Substitutions in a minibinder against an S24 family peptidase

The target is an S24 family peptidase from an uncultured *Sphaerochaeta* species, and the binder is a minibinder of 86 residues. The sequence of the target, which may be one domain of the protein, is: MHYCQEQGDSYLSFKGAVISEEIPDGGLSVPIITQRLSAGPGQPWTQADFIEAERLPILGRFIKPWQKENVFAAEVRGDSMTGIQLFDGDMAFFAKGEVEGDGIYVLTVDNEVYIKRVAFNPFDRKVTIKSENDRYEPMIVDCDRVVLVGKVIGWLHHHPY
The starting sequence of the binder is: GYEFQLGFAEDAEKGEMRILIISENGKVKEKDFKELAKDIKEMAKYYKEFTVYVASSYFPSKESAEKLASFLKGIKTELIDLKKLQ

A model of the two together, with the target as the first chain:
Amino acid sequence: MHYCQEQGDSYLSFKGAVISEEIPDGGLSVPIITQRLSAGPGQPWTQADFIEAERLPILGRFIKPWQKENVFAAEVRGDSMTGIQLFDGDMAFFAKGEVEGDGIYVLTVDNEVYIKRVAFNPFDRKVTIKSENDRYEPMIVDCDRVVLVGKVIGWLHHHPY
Amino acid sequence: GYEFQLGFAEDAEKGEMRILIISENGKVKEKDFKELAKDIKEMAKYYKEFTVYVASSYFPSKESAEKLASFLKGIKTELIDLKKLQ
């Protein structure tokens, strides 16, 4: 499906062969990248690198139906996704290269990196980029301004009560 | 103190959400869980399928486990005994 992605490369490029690894009980050990994802004003896209010696274990029972190759984790900045309990400082994990269907995505608009909800209109060439926070207005943009990096499959946060 | 670790997994195409709640040190405090459950129940209204997993090392009785599940009445809830995963 090619609604809003141009043919071409993902912007994520990594030195070495660092990928997600299976761990006992069918879970994943997911690499953490240096690029932060904006749930607010955009962030400049930089060549991502890994935070050395850090990996995020994810319980396989929890994510097994959505288990994906090329899963990476990145820190989220900003508050535009708080309506779904996705907060500043959370660690989001996404499947690089998964770029079809409605969902939450890591994406660029005009070379700035975001984490947002994306909905596709099959009858035109526009995409709705929505924050999960009513203080932020949705954007409707032409497909050719958007590059989808990967679909967010989940996130983790520490919930203090 | 105490803390919850929360995991979220969404499949927007299927309208599905899965939430993992892990209590620090394995024990789930009822009062704090009750408050978290209110937020979870509000979120559940927006999904076709919604499942909550509660993981702990400290489910000392069937009644305790059922009481925690009662705060999520109407939501598919599974309890995971972390001592039995190994």
């Amino acid at each position: 499906m090619h609604y809003c992605q141009e043919q071409g490369d993902s912007y994520l490029s990594f030195k070495g062969a660092v990928i997600s690894e299976e761990i006992p009980d069918g879970g994943l050990s997911v690499p953490i990248i240096t690029q932060r994802l904006s749930a607010g004003p955009g962030q400049p896209w930089t060549q991502a690198d890994f935070i050395e010696a850090e990996r995020l274990p994810i319980l396989g029972r929890f994510i097994k139906p959505w288990q994906k190759e090329n899963v990476f984790a990145a820190e989220v900045r900003g508050d535009s996704m708080t309506g779904i309990q996705l907060f500043d400082g959370d660690m989001a994990f996404f499947a690089k290269g998964e770029v079809e269907g409605d969902g939450i995505y890591v994406l660029t608009v005009d070379n700035e990196v975001y984490i947002k909800r994306v909905a596709f209109n099959p009858f035109d060439r526009k995409v709705t980029i929505k924050s999960e926070n009513d203080r932020y207005e949705p954007m409707i943009v032409d497909c050719d301004r958007v590059v989808l990096v990967g679909k967010v499959i989940g996130w983790l946060h520490h919930h203090p009560y | 103190g105490y803390e919850f670790q929360l995991g979220f997994a969404e499949d927007a195409e299927k309208g599905e959400m899965r939430i993992l709640i892990i209590s620090e040190n394995g024990k789930v405090k009822e009062k704090d869980f009750k408050e978290l459950a209110k937020d979870i129940k509000e979120m559940a209204k927006y999904y076709k399928e919604f499942t909550v997993y509660v993981a702990s090392s400290y489910f000392p009785s069937k009644e305790s486990a059922e009481k925690l599940a009662s705060f999520l009445k109407g939501i598919k809830t599974e309890l995971i005994d972390l001592k039995k995963l190994q």
Every structure described here was computed, and every change in binding was predicted, not measured.

The first mutant carried one substitution, A to Y at position 9 of the binder. As far as binding the target goes, it was predicted to be beneficial. Position 9 lies in the binder's first strand. The original alanine packed only on the target's F62. The tyrosine packed on L59, F62, I63 and F93, and its side chain formed a hydrogen bond to the backbone of L59. A likely reason for the gain is size: a large aromatic side chain covers far more of this greasy patch than a methyl group can. Y9 was carried forward in the current lead.

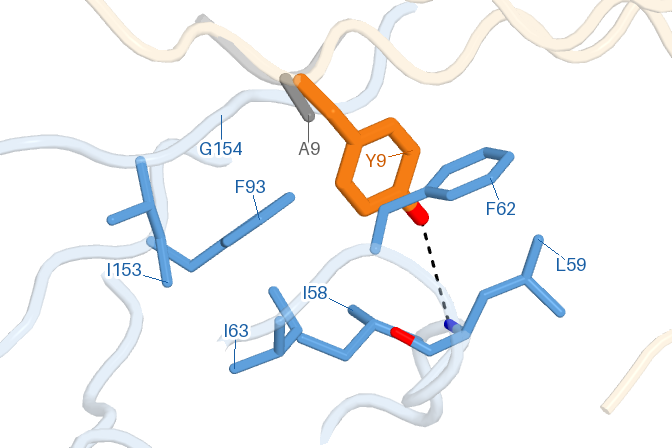
Close-up of A9Y, with the old side chain in gray, the new one in orange and the target's residues, including L59, F62, I63 and F93, in blue. The close-ups each come from a single predicted structure, whose polar contacts are dashed; the description keeps to bonds found in a majority of the models.

The next mutant changed L to P at position 6, also in the first strand. With this substitution, the hold of the binder on the target was predicted to loosen greatly. In the current lead, L6 paired backbone to backbone with the target's H157 and packed on H157 and H159. With proline, the model could not settle on a way of docking the binder. Proline's side chain closes back onto its own backbone, so it probably suited a strand that pairs through that backbone poorly. L6 was kept.

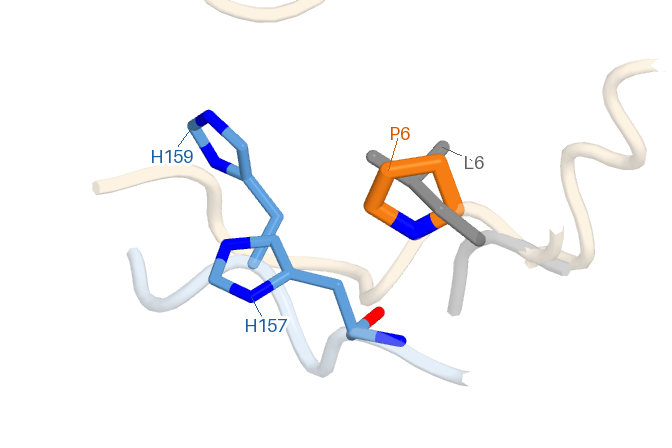
Close-up of L6P, with the variant laid onto the earlier design's pose and the target's H157 and H159 drawn.

Another mutant combined E to D at position 3 with Q to P at position 5. Carrying both, the binder was expected to attach to the target much less firmly. E3 had made a hydrogen bond to the target's H158, packed on it, and made a backbone hydrogen bond to Y161, while Q5 had only light contact with H157 and H158. No reliable placement of the mutant emerged. Proline in a pairing strand is again a plausible cause, but the two substitutions were not separated, so the shorter acid at position 3 may have contributed. Neither was kept.

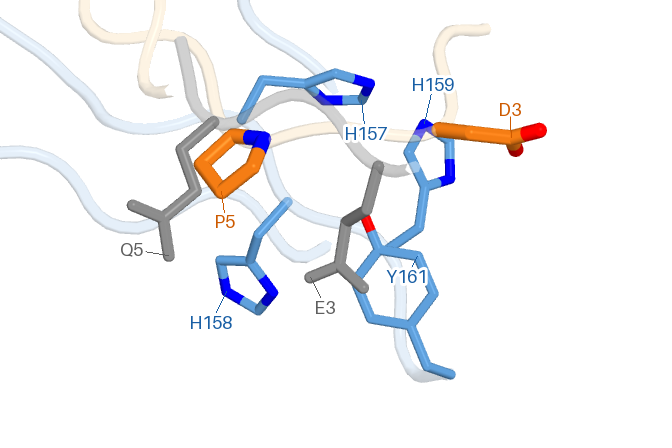
Close-up of E3D and Q5P, with the target's H157, H158, H159 and Y161 drawn.

Two neighbors were then changed together, F to Q at position 8 and Y back to A at position 9. As far as binding the target goes, the pair was predicted to be strongly detrimental. F8 had packed on the target's Q85 and W155 and paired through its backbone with W155, and Y9 had filled the patch around L59 and F62. The mutant had no dependable docked position. It gave up two aromatic side chains at once, which may explain the loss, though this mutant alone cannot divide the blame. The current lead kept F8 and Y9.

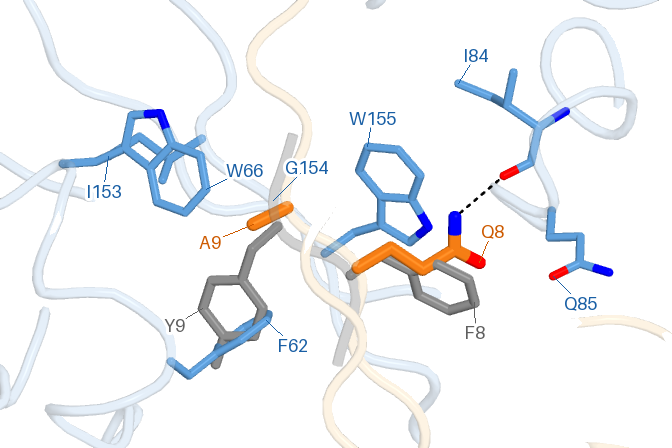
Close-up of F8Q and Y9A, with target residues including F62, Q85 and W155 drawn.

The following mutant paired Y to N at position 2, in the loop before the first strand, with M to F at position 43 in the first helix. With both, the hold of the binder on the target was predicted to tighten. Y2 had packed on the target's Y161, whereas N2 paired with it backbone to backbone. F43 packed on I84 and Q85, just as M43 had. Elsewhere, E3 gained packing on P160 and L82 on L59, while L6 lost its packing on H157. These contacts do not show which substitution mattered more. Both became part of the current lead.

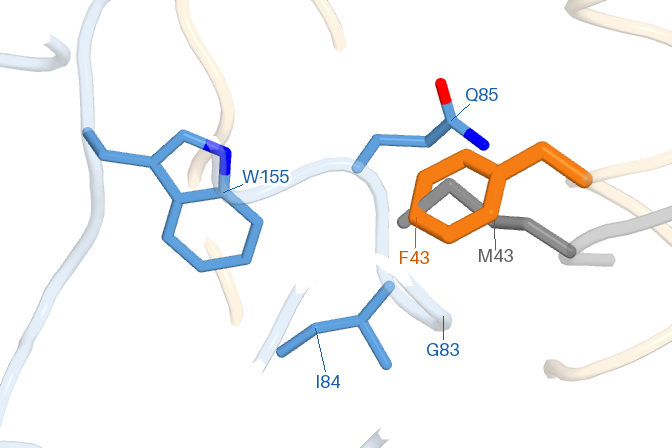
Close-up of M43F, with the target's G83, I84, Q85 and W155 drawn.

A further mutant changed E to Y at position 3 and F to N at position 8. Carrying them, the binder was expected to attach to the target much less firmly. E3 had bonded to H158 and packed on H158 and P160 of the target; F8 had packed on Q85 and W155. The model gave no trustworthy position for the mutant. Asparagine is small and polar, probably a poor stand-in for phenylalanine beside W155, but the change at position 3 could also have done harm. The current lead was unchanged.

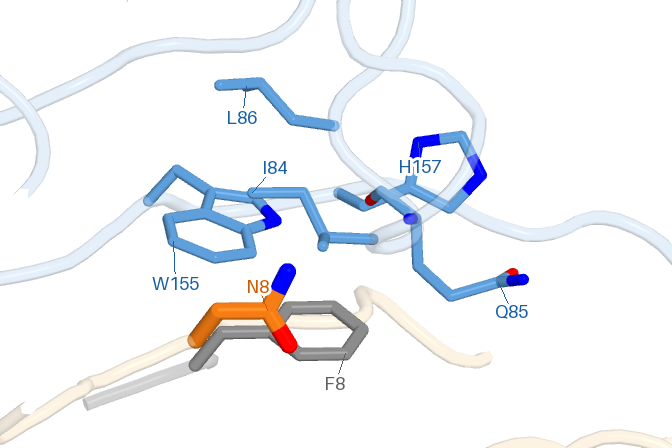
Close-up of F8N, with the variant laid onto the earlier design's pose and target residues including Q85, W155 and H157 drawn.

Position 8 changed again in the next mutant, this time F to W, together with Y to F at position 47. As far as binding the target goes, the pair was predicted to be strongly detrimental. Y47, in a loop, had no lasting contact with the target, so suspicion falls more on F8, which packed on Q85 and W155. Tryptophan is aromatic too, but larger, and may have been too bulky for the space. That remains an inference, since the substitutions came together and the mutant's docking was left unresolved. F8 and Y47 stayed.

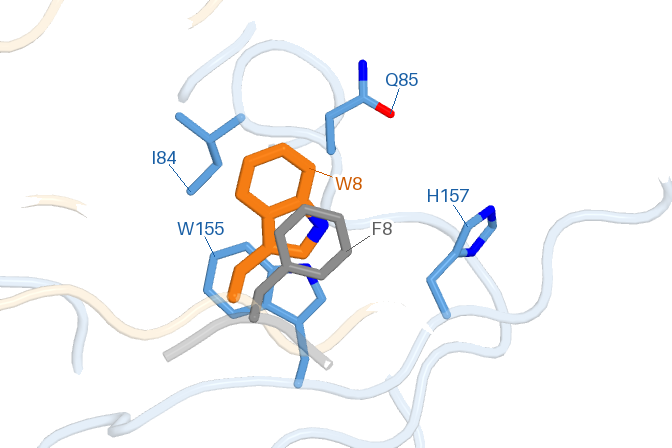
Close-up of F8W, with the target's I84, Q85, W155 and H157 drawn.

The next mutant reversed two charges, with E to R at position 3 and E to K at position 35 in the first helix. With both, the hold of the binder on the target was predicted to be about unchanged. R3 lost the hydrogen bond to H158 and only brushed H159, P160 and Y161 of the target. K35 packed on Y161 as E35 had, and Q5 gained packing on H158. The acid at position 3 therefore seemed less important than its contacts suggested, unless one change masked the other. Neither was carried forward.

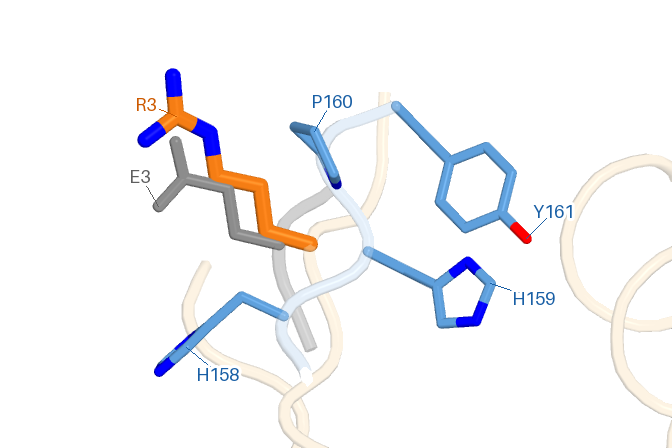
Close-up of E3R, with the target's H158, H159, P160 and Y161 drawn.

In another mutant, E became G at position 3 and D became N at position 39 in the first helix. Carrying both, the binder was expected to attach to the target more firmly. On paper, contacts were lost: G3 kept only glancing contact near H158, and N39 no longer made the hydrogen bond that D39 had made to Y161. Meanwhile, the backbone of N2 bonded to H158 instead of pairing with Y161, F4 packed on H159, and S23 bonded to Y161. The contacts do not clearly explain the gain, nor which substitution brought it. Both joined the current lead.

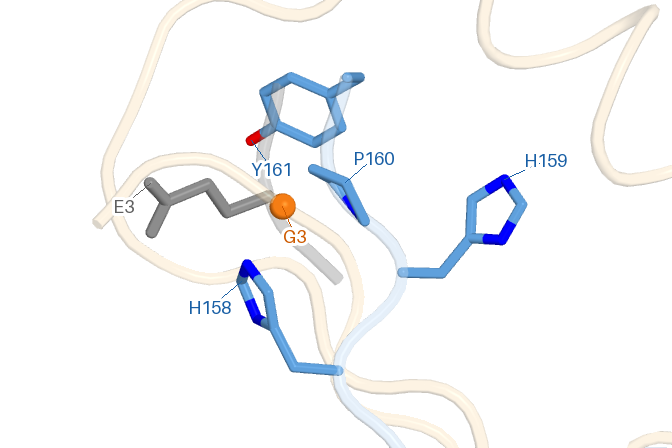
Close-up of E3G, with the target's H158, H159, P160 and Y161 drawn.

A single substitution followed, E to S at position 24, in a loop. As far as binding the target goes, it was predicted to be about neutral. E24 had only grazed H158 and Y161 of the target, while S24 formed a hydrogen bond to Y161. One polar contact at the rim may simply add little, especially as S23 already bonded to the same tyrosine. The current lead kept E24.

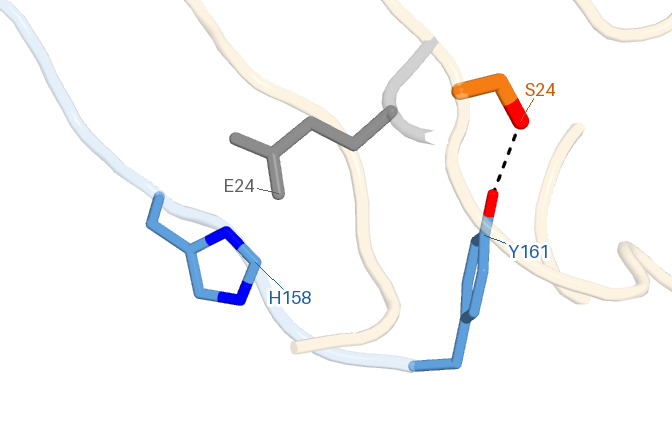
Close-up of E24S, with the target's H158 and Y161 drawn.

The next mutant changed F to M at position 4 and N to Y at position 39. With both, the hold of the binder on the target was predicted to loosen. F4, in the first strand, had paired through its backbone with the target's H159 and packed on H159 and Y161. M4 paired with Y161 instead and lost that packing. Residue 39 had no steady contact before or after. Contacts made by N2, E13 and S23 also disappeared. Methionine lacks the aromatic ring that lay against H159 and Y161, a likely part of the cost. Both positions stayed as they were.

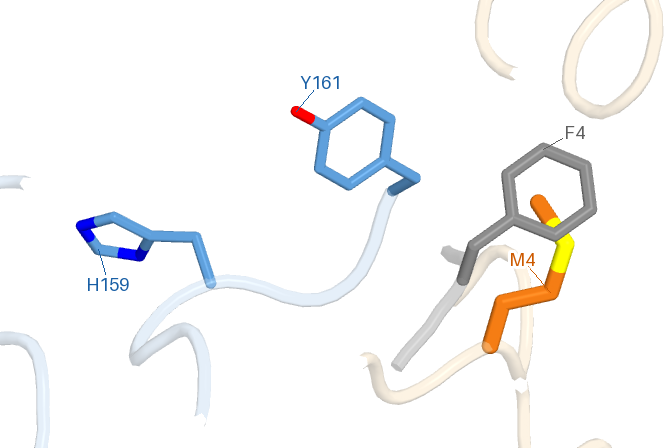
Close-up of F4M, with the target's H159 and Y161 drawn.

Another mutant carried Q to E at position 5 and E to K at position 10. Carrying them, the binder was expected to attach to the target much less firmly. E10 had formed a salt bridge with the target's R117 and paired through its backbone with I153; Q5 had made only slight contacts. Lysine would set a positive charge against the positive R117, which probably contributed to the loss of any settled docking, though the change at position 5 was not tested apart. Q5 and E10 were retained.

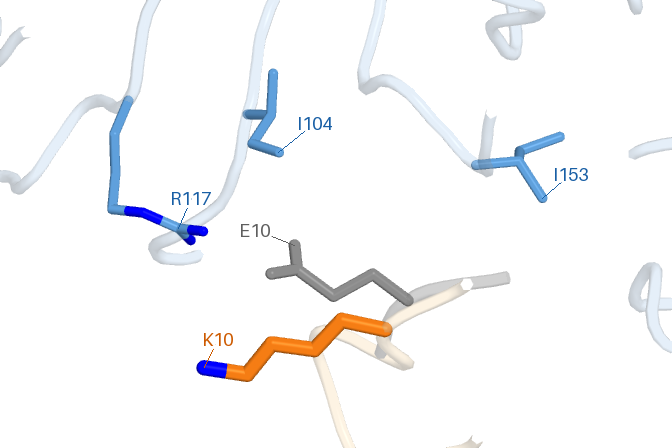
Close-up of E10K, with the variant laid onto the earlier design's pose and the target's I104, R117 and I153 drawn.

Position 9 returned with Y to L, alongside L to K at position 85, in a loop near the end of the chain. As far as binding the target goes, the pair was predicted to be strongly detrimental. The binder shifted on the target, and L9 packed on H157 rather than on the patch around L59 and F62. L85 had just grazed R61, and K85 had no steady contact. Leucine is greasy but has neither the ring nor the hydroxyl of tyrosine, which may be why it did not hold the patch. Y9 and L85 remained.

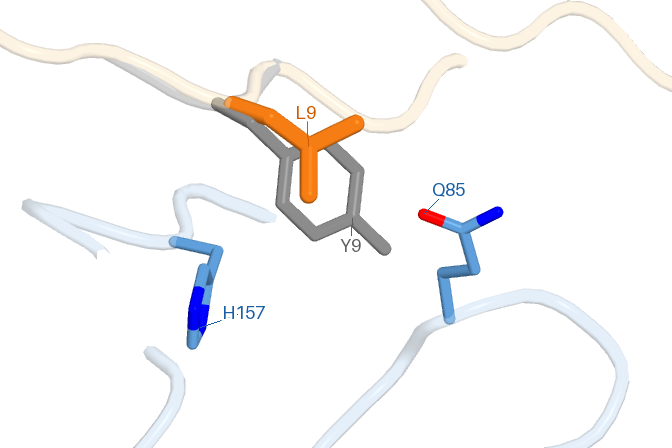
Close-up of Y9L, with the old binder laid onto the new pose and the target's Q85 and H157 drawn.

The next mutant joined G to L at position 3 with I to W at position 80, in the fourth strand. With both, the hold of the binder on the target was predicted to stay about the same. L3 paired through its backbone with H159 and packed on Y161, and W80 packed on R61 and F62, where I80 had made only faint contact. Against this, F4 lost its packing on Y161, and the hydrogen bonds from N2 to H158 and from S23 to Y161 were gone. Gains and losses may have offset each other. The current lead was not changed.

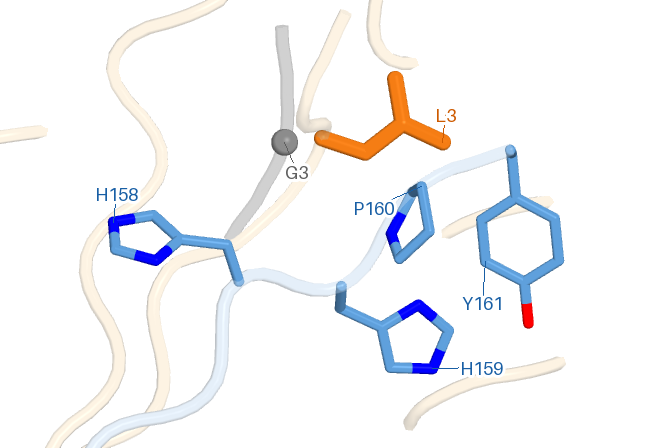
Close-up of G3L, with the target's H158, H159, P160 and Y161 drawn.

A different mutant placed R for F at position 4 and I for L at position 20, in the second strand. Carrying both, the binder was expected to attach to the target less firmly. R4 kept the backbone pairing with H159, and its side chain bonded to the backbone of Y161, but the packing on H159 was lost. I20 packed on L59, as L20 had, and also on F62. E78 even gained a salt bridge with R61. The likelier cost was the exchange of an aromatic side chain for a charged one at position 4, though the pair was not separated. F4 and L20 were kept.

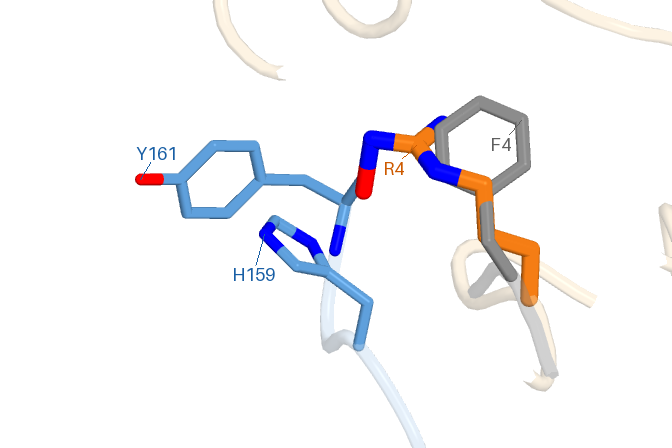
Close-up of F4R, with the target's H159 and Y161 drawn.

Next came F to L at position 4 together with Q to K at position 5. As far as binding the target goes, the pair was predicted to be strongly detrimental. F4 had packed on H159 and Y161, and Q5 had lightly touched L156, H157 and H158. The model found no convincing arrangement for the mutant. Leucine is smaller than phenylalanine and not aromatic, which may have weakened the packing, but the new charge at position 5 may share the blame. The current lead stood.

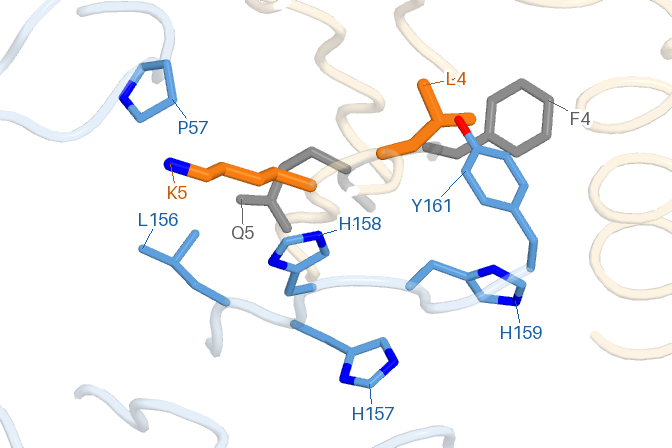
Close-up of F4L and Q5K, with target residues including H157, H158, H159 and Y161 drawn.

Another mutant changed Y to A at position 9, this time alone. With this substitution, the hold of the binder on the target was predicted to loosen greatly. A9 packed only on F62, losing L59, I63 and F93 along with the hydrogen bond to the backbone of L59. L6 and F8 gained packing on H157, but F4 lost both its backbone pairing with H159 and its packing there. The small side chain probably left the patch poorly filled. Because nothing else was altered, the loss belongs to position 9 itself. Y9 was retained.

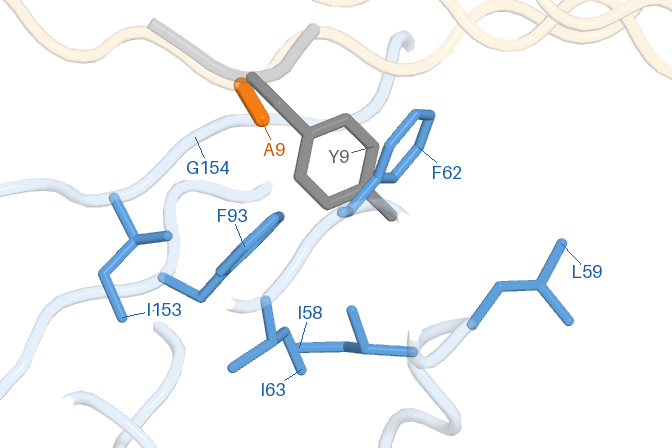
Close-up of Y9A, with target residues including L59, F62, I63 and F93 drawn.

The best design overall was therefore the lead that combined N2, G3, Y9, N39 and F43, and it was predicted to bind far better than the starting design. Its sequence is: GNGFQLGFYEDAEKGEMRILIISENGKVKEKDFKELAKNIKEFAKYYKEFTVYVASSYFPSKESAEKLASFLKGIKTELIDLKKLQ

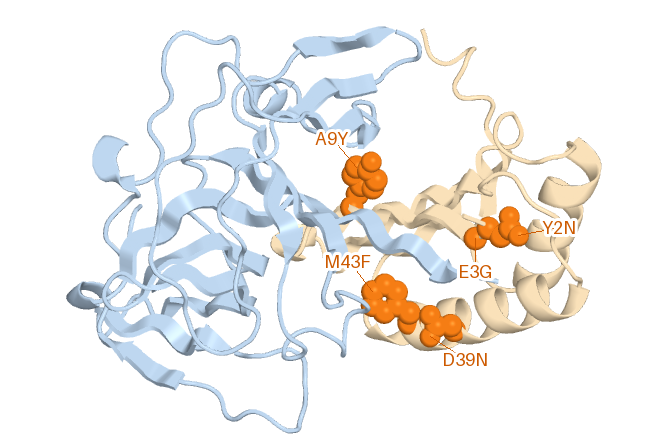
The whole final complex, with the target in pale blue, the binder in pale orange and the side chains that differ from the start shown as orange spheres.

For this target, the predictions favor a binder whose first strand pairs with the target's strand from W155 to H159 and also reaches I153. Position 9 carries the clearest lesson. It favors tyrosine, which packs among L59, F62, I63 and F93 and bonds to the backbone of L59; alanine was much worse on its own, and leucine was much worse in company with another change. Position 6 favors leucine, and proline there should be avoided.

The other lessons are less certain, because the substitutions came in pairs. Position 8 appears to want phenylalanine against Q85 and W155, since every mutant with glutamine, asparagine or tryptophan there fared much worse. Position 4 appears to want phenylalanine against H159 and Y161, since methionine, arginine and leucine all accompanied losses. Position 10 probably wants an acid facing R117, and a positive charge there is best avoided. Position 5 is best left as glutamine until its changes are tested alone.

Position 3 is more tolerant: glycine was part of an improvement, while arginine and leucine appeared in mutants that held steady. Asparagine at position 2, phenylalanine at position 43 and asparagine at position 39 also came with gains, but their separate shares are unknown. At the rim near Y161, a new polar contact from position 24 added little. Overall, the predictions favor filling the greasy patch and keeping the first strand's pairing intact over collecting extra contacts at the edge.